Substitutions in a minibinder against a bacterial cupin

The target was a bacterial cupin type-2 domain-containing protein.

Target sequence: MFVGHLKDKEEIAMNMKEAEKVFKKVAIGKDEGWDDYVMRVFRIEKGGKTPRHIHDWPHINYVIGGQGILYMDGKEYKVEKGSIAFVPNNIEHQFLNAGEEDFEFICIVPAKGEY

Starting binder sequence: QSEEERLEEMYDKLKTQLRALLALRARNAGSSYLSAYFSRQIRRTNEMLAYVEQQLNRVFREEARAARRRRSGGRGARR

Co-folded model of the target and the binder:
């Protein structure tokens, strides 16, 4: 069992050539006793974007704040605080900050998507 | 070339391979033999993609820990 605060979680910079200004916190996963899934929280600074990804597991997403774009399967969706998304297996996707403030979202994946 | 750069290049190549295999399977949907063959190759490619992503996540975690040790003077490590 676990109760904590995101401010106490380590922020990890994603230093990839195709990723810009992307930071991740592994908020709840195996260290907290959740063996099969992991909740990550992403923060993308102004002008930033994730790489365009494809993989054999789904995403569950909830947008915490900011203004963004979710590219998914050839389409673009504007997202903002309160937006929810389900990204199926083998669907190419990318998150982009489309605003002036940090774009932040929850990303839940199976454990194999992190560990 | 860093480990991160090598892993990134592997990831890009595997994505390209996966897209090609998905297209080939779709094009050959009328052949149970070819569909099964491409499905096996798709599974293998997806396993390699998962491995590469896991290694990238490990490398990023290690970098974050190293940066924290430098800020803290290493006092928390291995104690």
């Amino acid at each position: 069992m676990f109760v904590g605060h995101l401010k106490d979680k380590e922020e990890i910079a994603m230093n990839m050539k195709e990723a810009e200004k992307v930071f991740k916190k592994v908020a709840i996963g195996k260290d907290e006793g959740w063996d099969d899934y992991v909740m990550r929280v992403f923060r993308i600074e102004k002008g930033g974007k994730t790489p365009r990804h494809i993989h054999d597991w789904p995403h569950i997403n909830y947008v915490i704040g900011g203004q963004g774009i979710l590219y998914m399967d050839g389409k673009e969706y504007k997202v903002e605080k309160g937006s929810i998304a389900f990204v199926p297996n083998n669907i190419e996707h990318q998150f982009l900050n489309a605003g002036e403030e940090d774009f932040e979202f929850i990303c839940i994946v199976p454990a194999k998507g992190e560990y | 070339q860093s480990e991160e750069e090598r892993l990134e290049e592997m990831y890009d190549k595997l994505k390209t391979q996966l897209r090609a295999l998905l297209a080939l399977r779709a094009r050959n949907a009328g052949s149970s033999y070819l569909s099964a063959y491409f499905s096996r190759q798709i599974r293998r490619t997806n396993e390699m993609l998962a491995y590469v992503e896991q290694q990238l996540n490990r490398v990023f975690r290690e970098e974050a820990r190293a940066a924290r040790r430098r800020r803290s003077g290493g006092r928390g490590a291995r104690r």

All structures and outcomes below were computed predictions, and none was checked by experiment.

Candidate 1. When the binder took R19→Y and R65→F, its complex was predicted to form far less readily, and no reliable pose emerged. Binder R19 had made a salt bridge with target E92, while R65 had grazed target E10. Removing positive charge beside these acids was a plausible cause, but neither substitution was tested alone. The starting design remained the baseline.

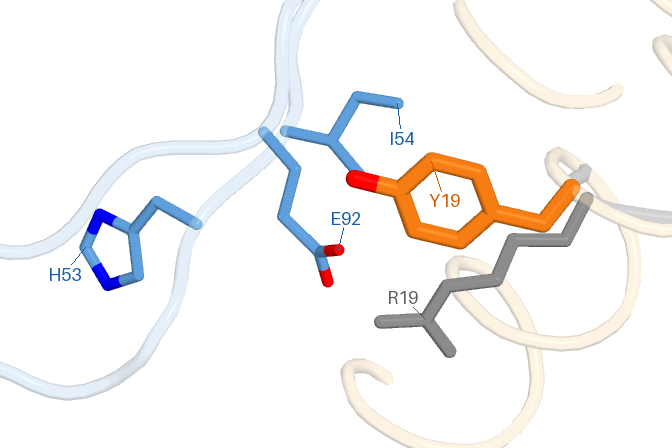
R19→Y overlaid on the baseline pose near target H53, I54 and E92, with the old side chain gray, the new one orange and target residues blue. Each close-up shows one of several predicted models, with close polar atoms joined by dashes; the text follows the consensus of the predictions, so the two can differ.

Candidate 2. With E8→H, predicted binding weakened sharply. Binder E8, on the first helix, had rested against target M16 and hydrogen-bonded to the backbone of target K17. The variant could not be placed with confidence, perhaps because a rigid ring fitted this loop poorly.

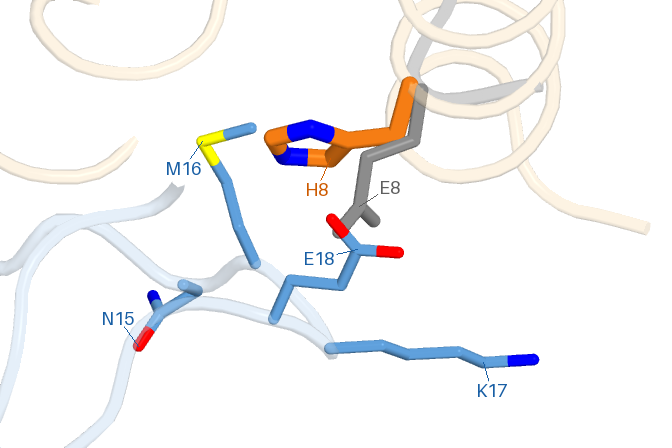
E8→H overlaid on the baseline pose beside target N15, M16, K17 and E18.

Candidate 3. After A64→F, the binder showed a large loss in predicted affinity. Binder A64, on the second helix, had nestled against target E10 and I12. No dependable pose remained, suggesting that a space suited to a methyl group could not hold an aromatic ring.

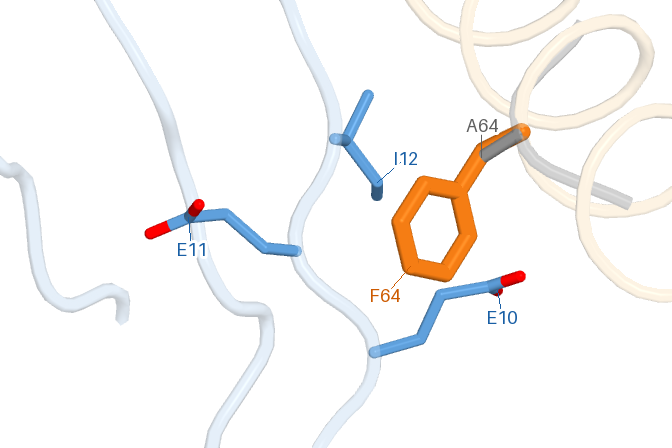
A64→F overlaid on the baseline pose beside target E10, E11 and I12.

Candidate 4. The E8→Q variant roughly kept the baseline's predicted affinity. Glutamine exchanged the contacts with target M16 and K17 for a hydrogen bond to the backbone of target N15. Elsewhere, binder Y11, D12 and R19 gained contacts along target M16 to E18, but binder K15 and L18 lost their packing against target I54. These shifts may have cancelled out, and E8 stayed.

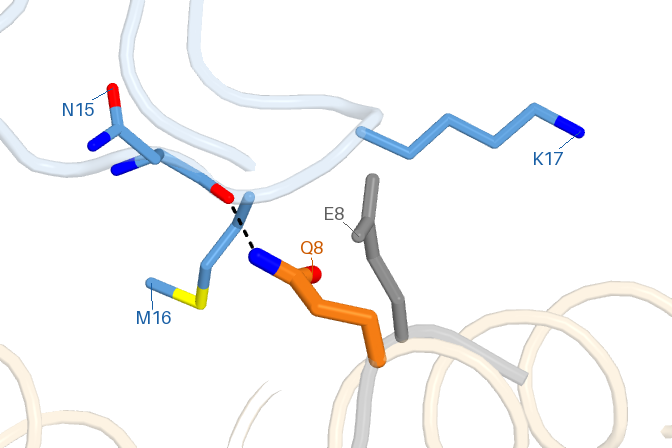
E8→Q near target N15, M16 and K17, with the old binder superimposed on the new pose.

Candidate 5. When the binder underwent K15→Q, its complex was predicted to form far more readily. Lysine had touched target I54 and hydrogen-bonded to the backbone of target R52. Glutamine lay against target H53 and I54 and bonded to the I54 backbone, while binder R19 took over the bond to R52. Binder Y11 gained packing with target M16 and a hydrogen bond to target H53, although binder A50 eased off target W57. A neutral amide, able to donate and accept hydrogen bonds, apparently suited this loop backbone better. This became the baseline.

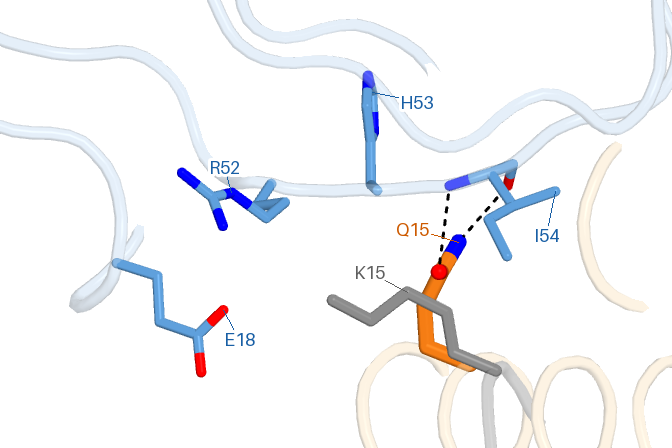
K15→Q beside target E18, R52, H53 and I54.

Candidate 6. With N57→H, modelled binding weakened greatly. Asparagine had hydrogen-bonded to target K24 and the backbone of target E114, whereas histidine held no lasting contact. Binder E8 and Q54 also lost their bonds to the target backbone, so the ring probably disturbed more than its own site.

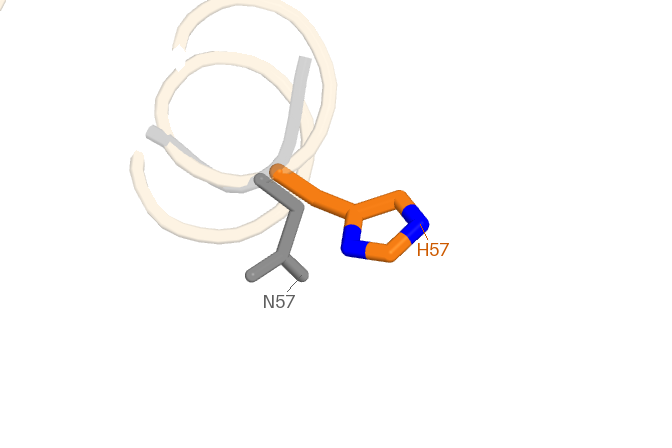
N57→H with the old binder superimposed on the new pose and no target residue near enough to draw.

Candidate 7. After E8→N, the binder showed a gain in predicted affinity over the baseline. Asparagine gave up packing against target M16 but bonded to the backbone of target N15 as well as K17. The like charges of binder D12 and target E18 also moved apart. Given the histidine and glutamine results, a short amide seemed to match this loop best, though those candidates had lacked Q15. N8 joined Q15 in the baseline.

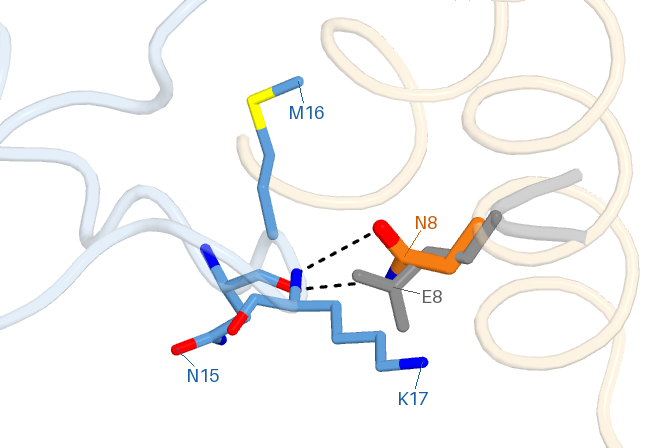
E8→N beside target N15, M16 and K17.

Candidate 8. The F38→Y variant was predicted to keep about the same affinity. Neither ring made sustained contact with the target, which probably left the added hydroxyl little to contribute. It was not carried forward.

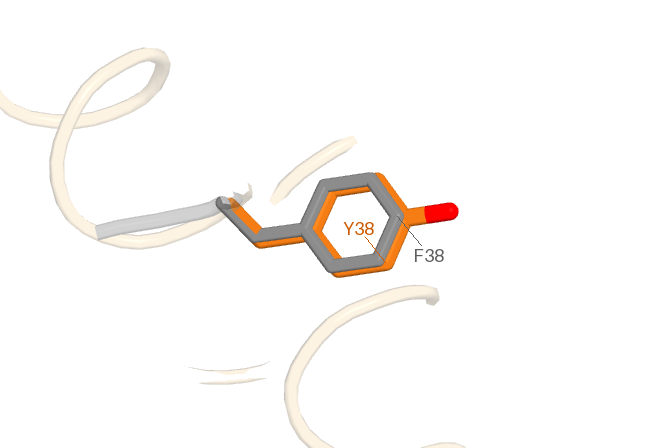
F38→Y, with no target residue within drawing distance.

Candidate 9. When the binder took N46→R, its complex was expected to form less readily. Arginine preserved asparagine's packing against target D56 and its hydrogen bond to target N90. However, binder N8 lost its bond to target K17, and binder L22 lost its packing with target I54. Accommodating the longer side chain may have shifted the first helix.

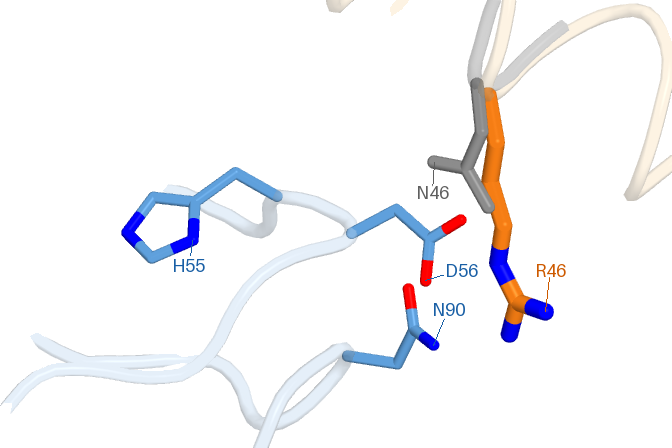
N46→R beside target H55, D56 and N90.

Candidate 10. With A50→Q, predicted binding held about steady. Alanine had only brushed target W57, while glutamine packed against both W57 and target K112. The cost of confining a flexible polar side chain may have offset the extra contact. A50 stayed.

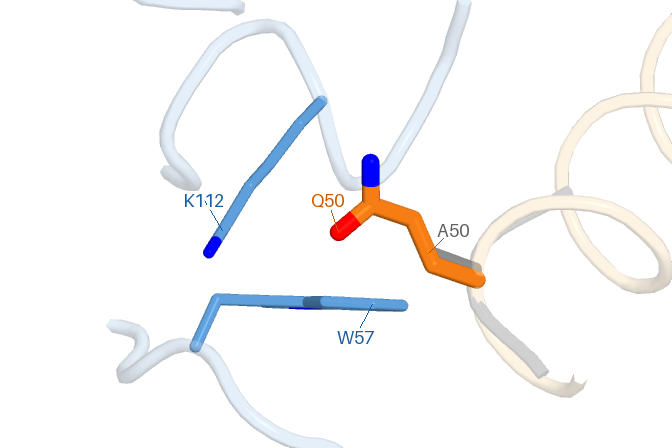
A50→Q beside target W57 and K112.

Candidate 11. After F60→N, the binder showed a loss in computed affinity relative to the baseline. Phenylalanine had covered target M14, N15 and M16, but asparagine merely skimmed that loop. New packing by binder N8 and L56 against target M16 apparently could not replace the broad nonpolar ring.

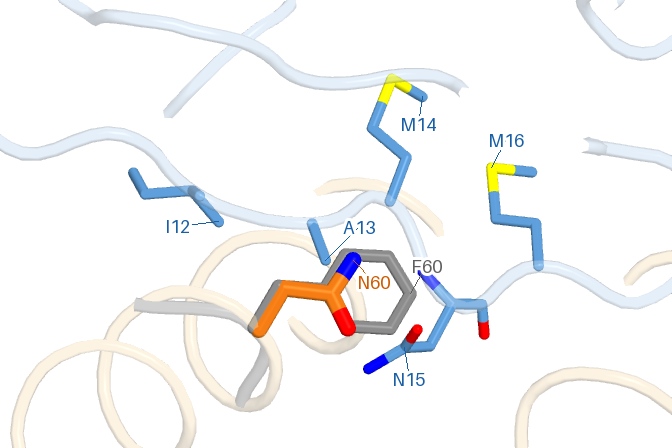
F60→N beside the target loop from I12 to M16.

Candidate 12. The E4→H variant suffered a large loss of predicted affinity. Glutamate had scarcely reached target N15, whereas histidine packed against it and bonded to its backbone. Meanwhile, binder N8 lost its bond to the backbone of target K17. The two binder residues may have competed for the loop, though the contacts did not explain the size of the loss.

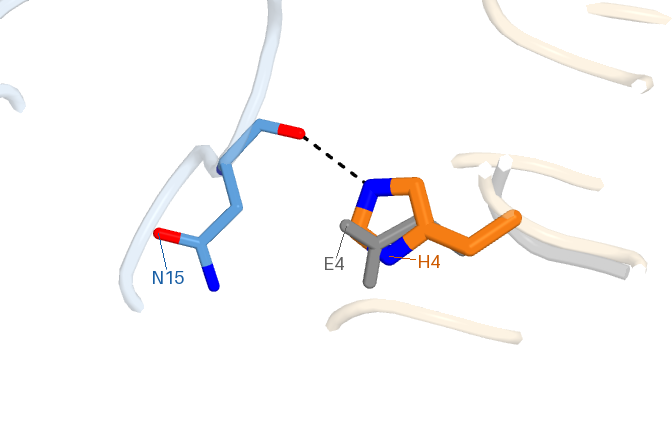
E4→H beside target N15.

Candidate 13. When the binder underwent Q15→T and F60→E, its complex was predicted to form far less readily. Binder Q15 had engaged target H53 and I54, and F60 had lain over target M14 to M16. The pose changed, and neither replacement kept a stable contact. Threonine may have been too short and glutamate too polar, but their effects could not be separated.

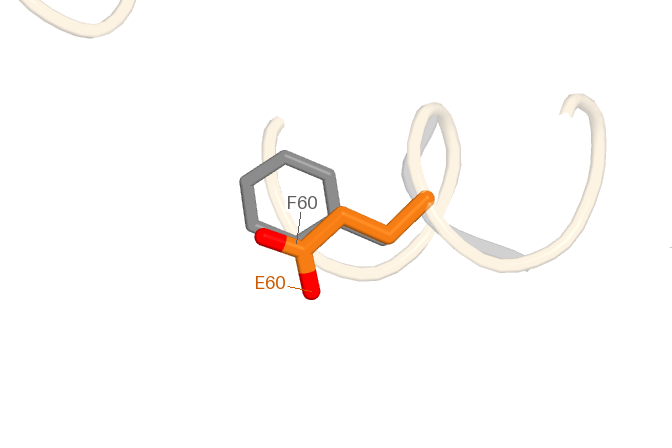
F60→E with the old binder superimposed on the new pose and no target residue close enough to show.

Candidate 14. With Q54→Y, modelled binding weakened. Tyrosine still leaned on target Y115 but lacked glutamine's hydrogen bond to the backbone of target K112. Binder N57 also stopped packing against target E114. The amide's bond seemed to matter more here than aromatic bulk.

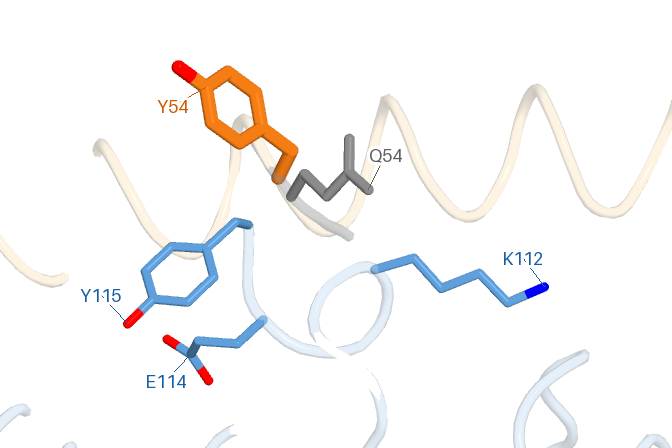
Q54→Y beside target K112, E114 and Y115.

Candidate 15. After N8→D and L56→I, the binder showed a loss in predicted affinity. Aspartate kept the backbone bond to target K17 but lost that to target N15, plausibly because a carboxylate cannot donate a hydrogen bond. Isoleucine met target M16 more fully than leucine had, while binder E63 lost its bond to target N15. The decline could not be assigned to either substitution alone.

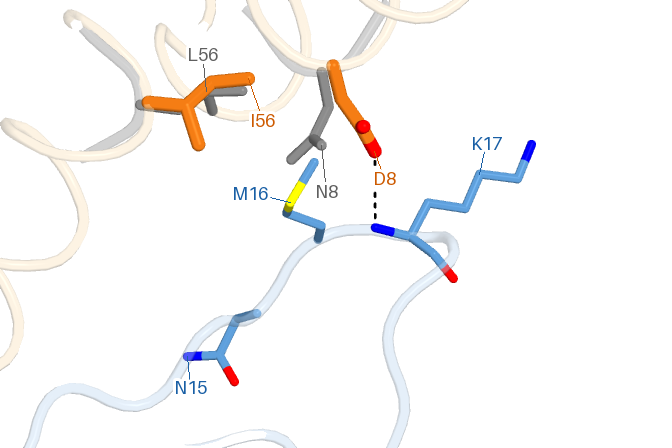
N8→D and L56→I beside target N15, M16 and K17.

Candidate 16. The R61→V variant was predicted to lose affinity for the target. Valine retained the packing against target I12 but could not replace arginine's salt bridge to target E114. Binder Q54 switched its backbone partner from target K112 to Y115, and binder N57 and A64 lost some packing. The charge pair had probably helped seat this stretch of helix.

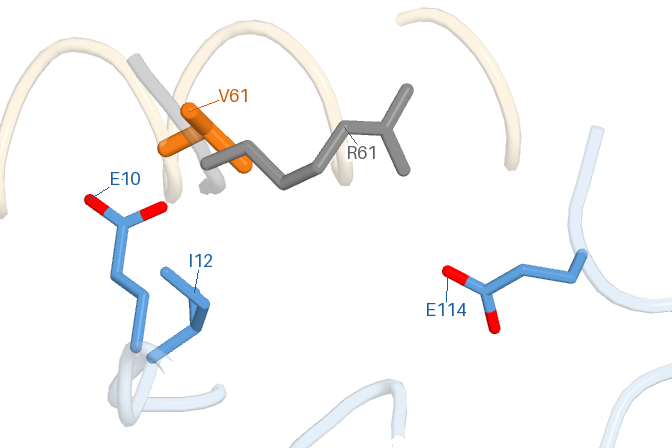
R61→V beside target E10, I12 and E114.

Candidate 17. When the binder took L49→V and E53→M, its complex was predicted to form more readily. Like the leucine before it, binder V49 made only glancing contact near target I54. Binder E53 had packed against target W57 alone, whereas methionine spanned W57 and target M16. Binder N8, Y11 and A50 also gained packing. A flexible nonpolar chain between two hydrophobic residues offered a plausible explanation, but no candidate isolated it. Both substitutions were kept.

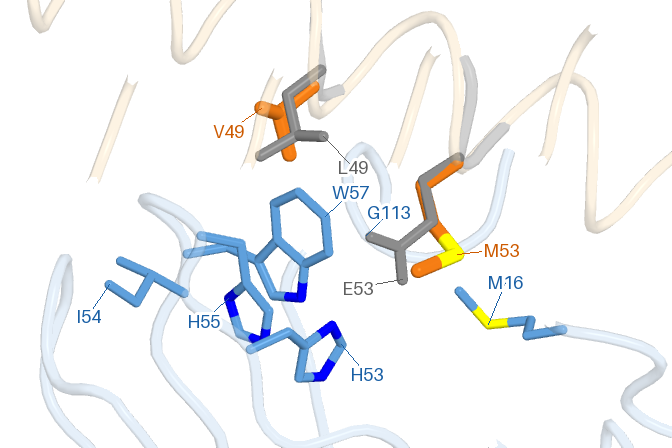
L49→V and E53→M beside target M16, H53, I54, H55, W57 and G113.

Candidate 17 was the best overall. It carried E8→N, K15→Q, L49→V and E53→M, had a confidently modelled interface, and was predicted to bind far better than the start.

Final binder sequence: QSEEERLNEMYDKLQTQLRALLALRARNAGSSYLSAYFSRQIRRTNEMVAYVMQQLNRVFREEARAARRRRSGGRGARR

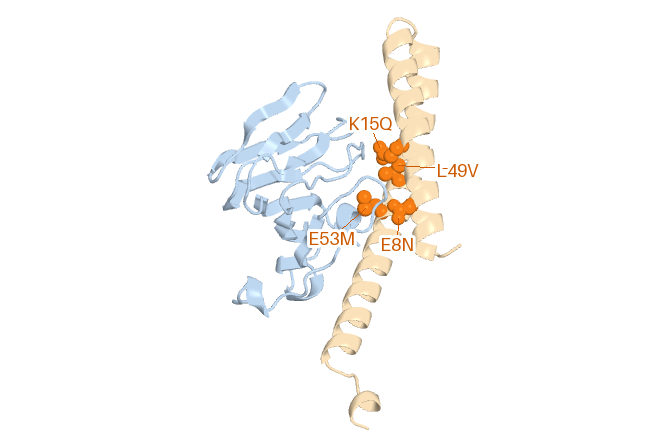
The whole final complex, with the target pale blue, the binder pale orange and side chains that differ from the start as orange spheres.

The predictions favored amides that hydrogen-bonded to the target's loop backbones: binder N8 to target N15 and K17, Q15 to target I54, Q54 to target K112, and N57 to target E114. They favored nonpolar cover around target M16 and W57, supplied by binder F60 and by M53, which was tested only alongside V49. They also favored a small residue at binder position 64 and arginine facing target acids, with binder R61 opposite E114 and, less certainly, R19 and R65 opposite E92 and E10.

On the binder, the predictions disfavored histidine at positions 4, 8 and 57, aromatic bulk at 54 and 64, arginine at 46 and a small polar residue at 60. Added local contact was no guarantee of better predicted binding, especially when an existing hydrogen bond to the target backbone was lost.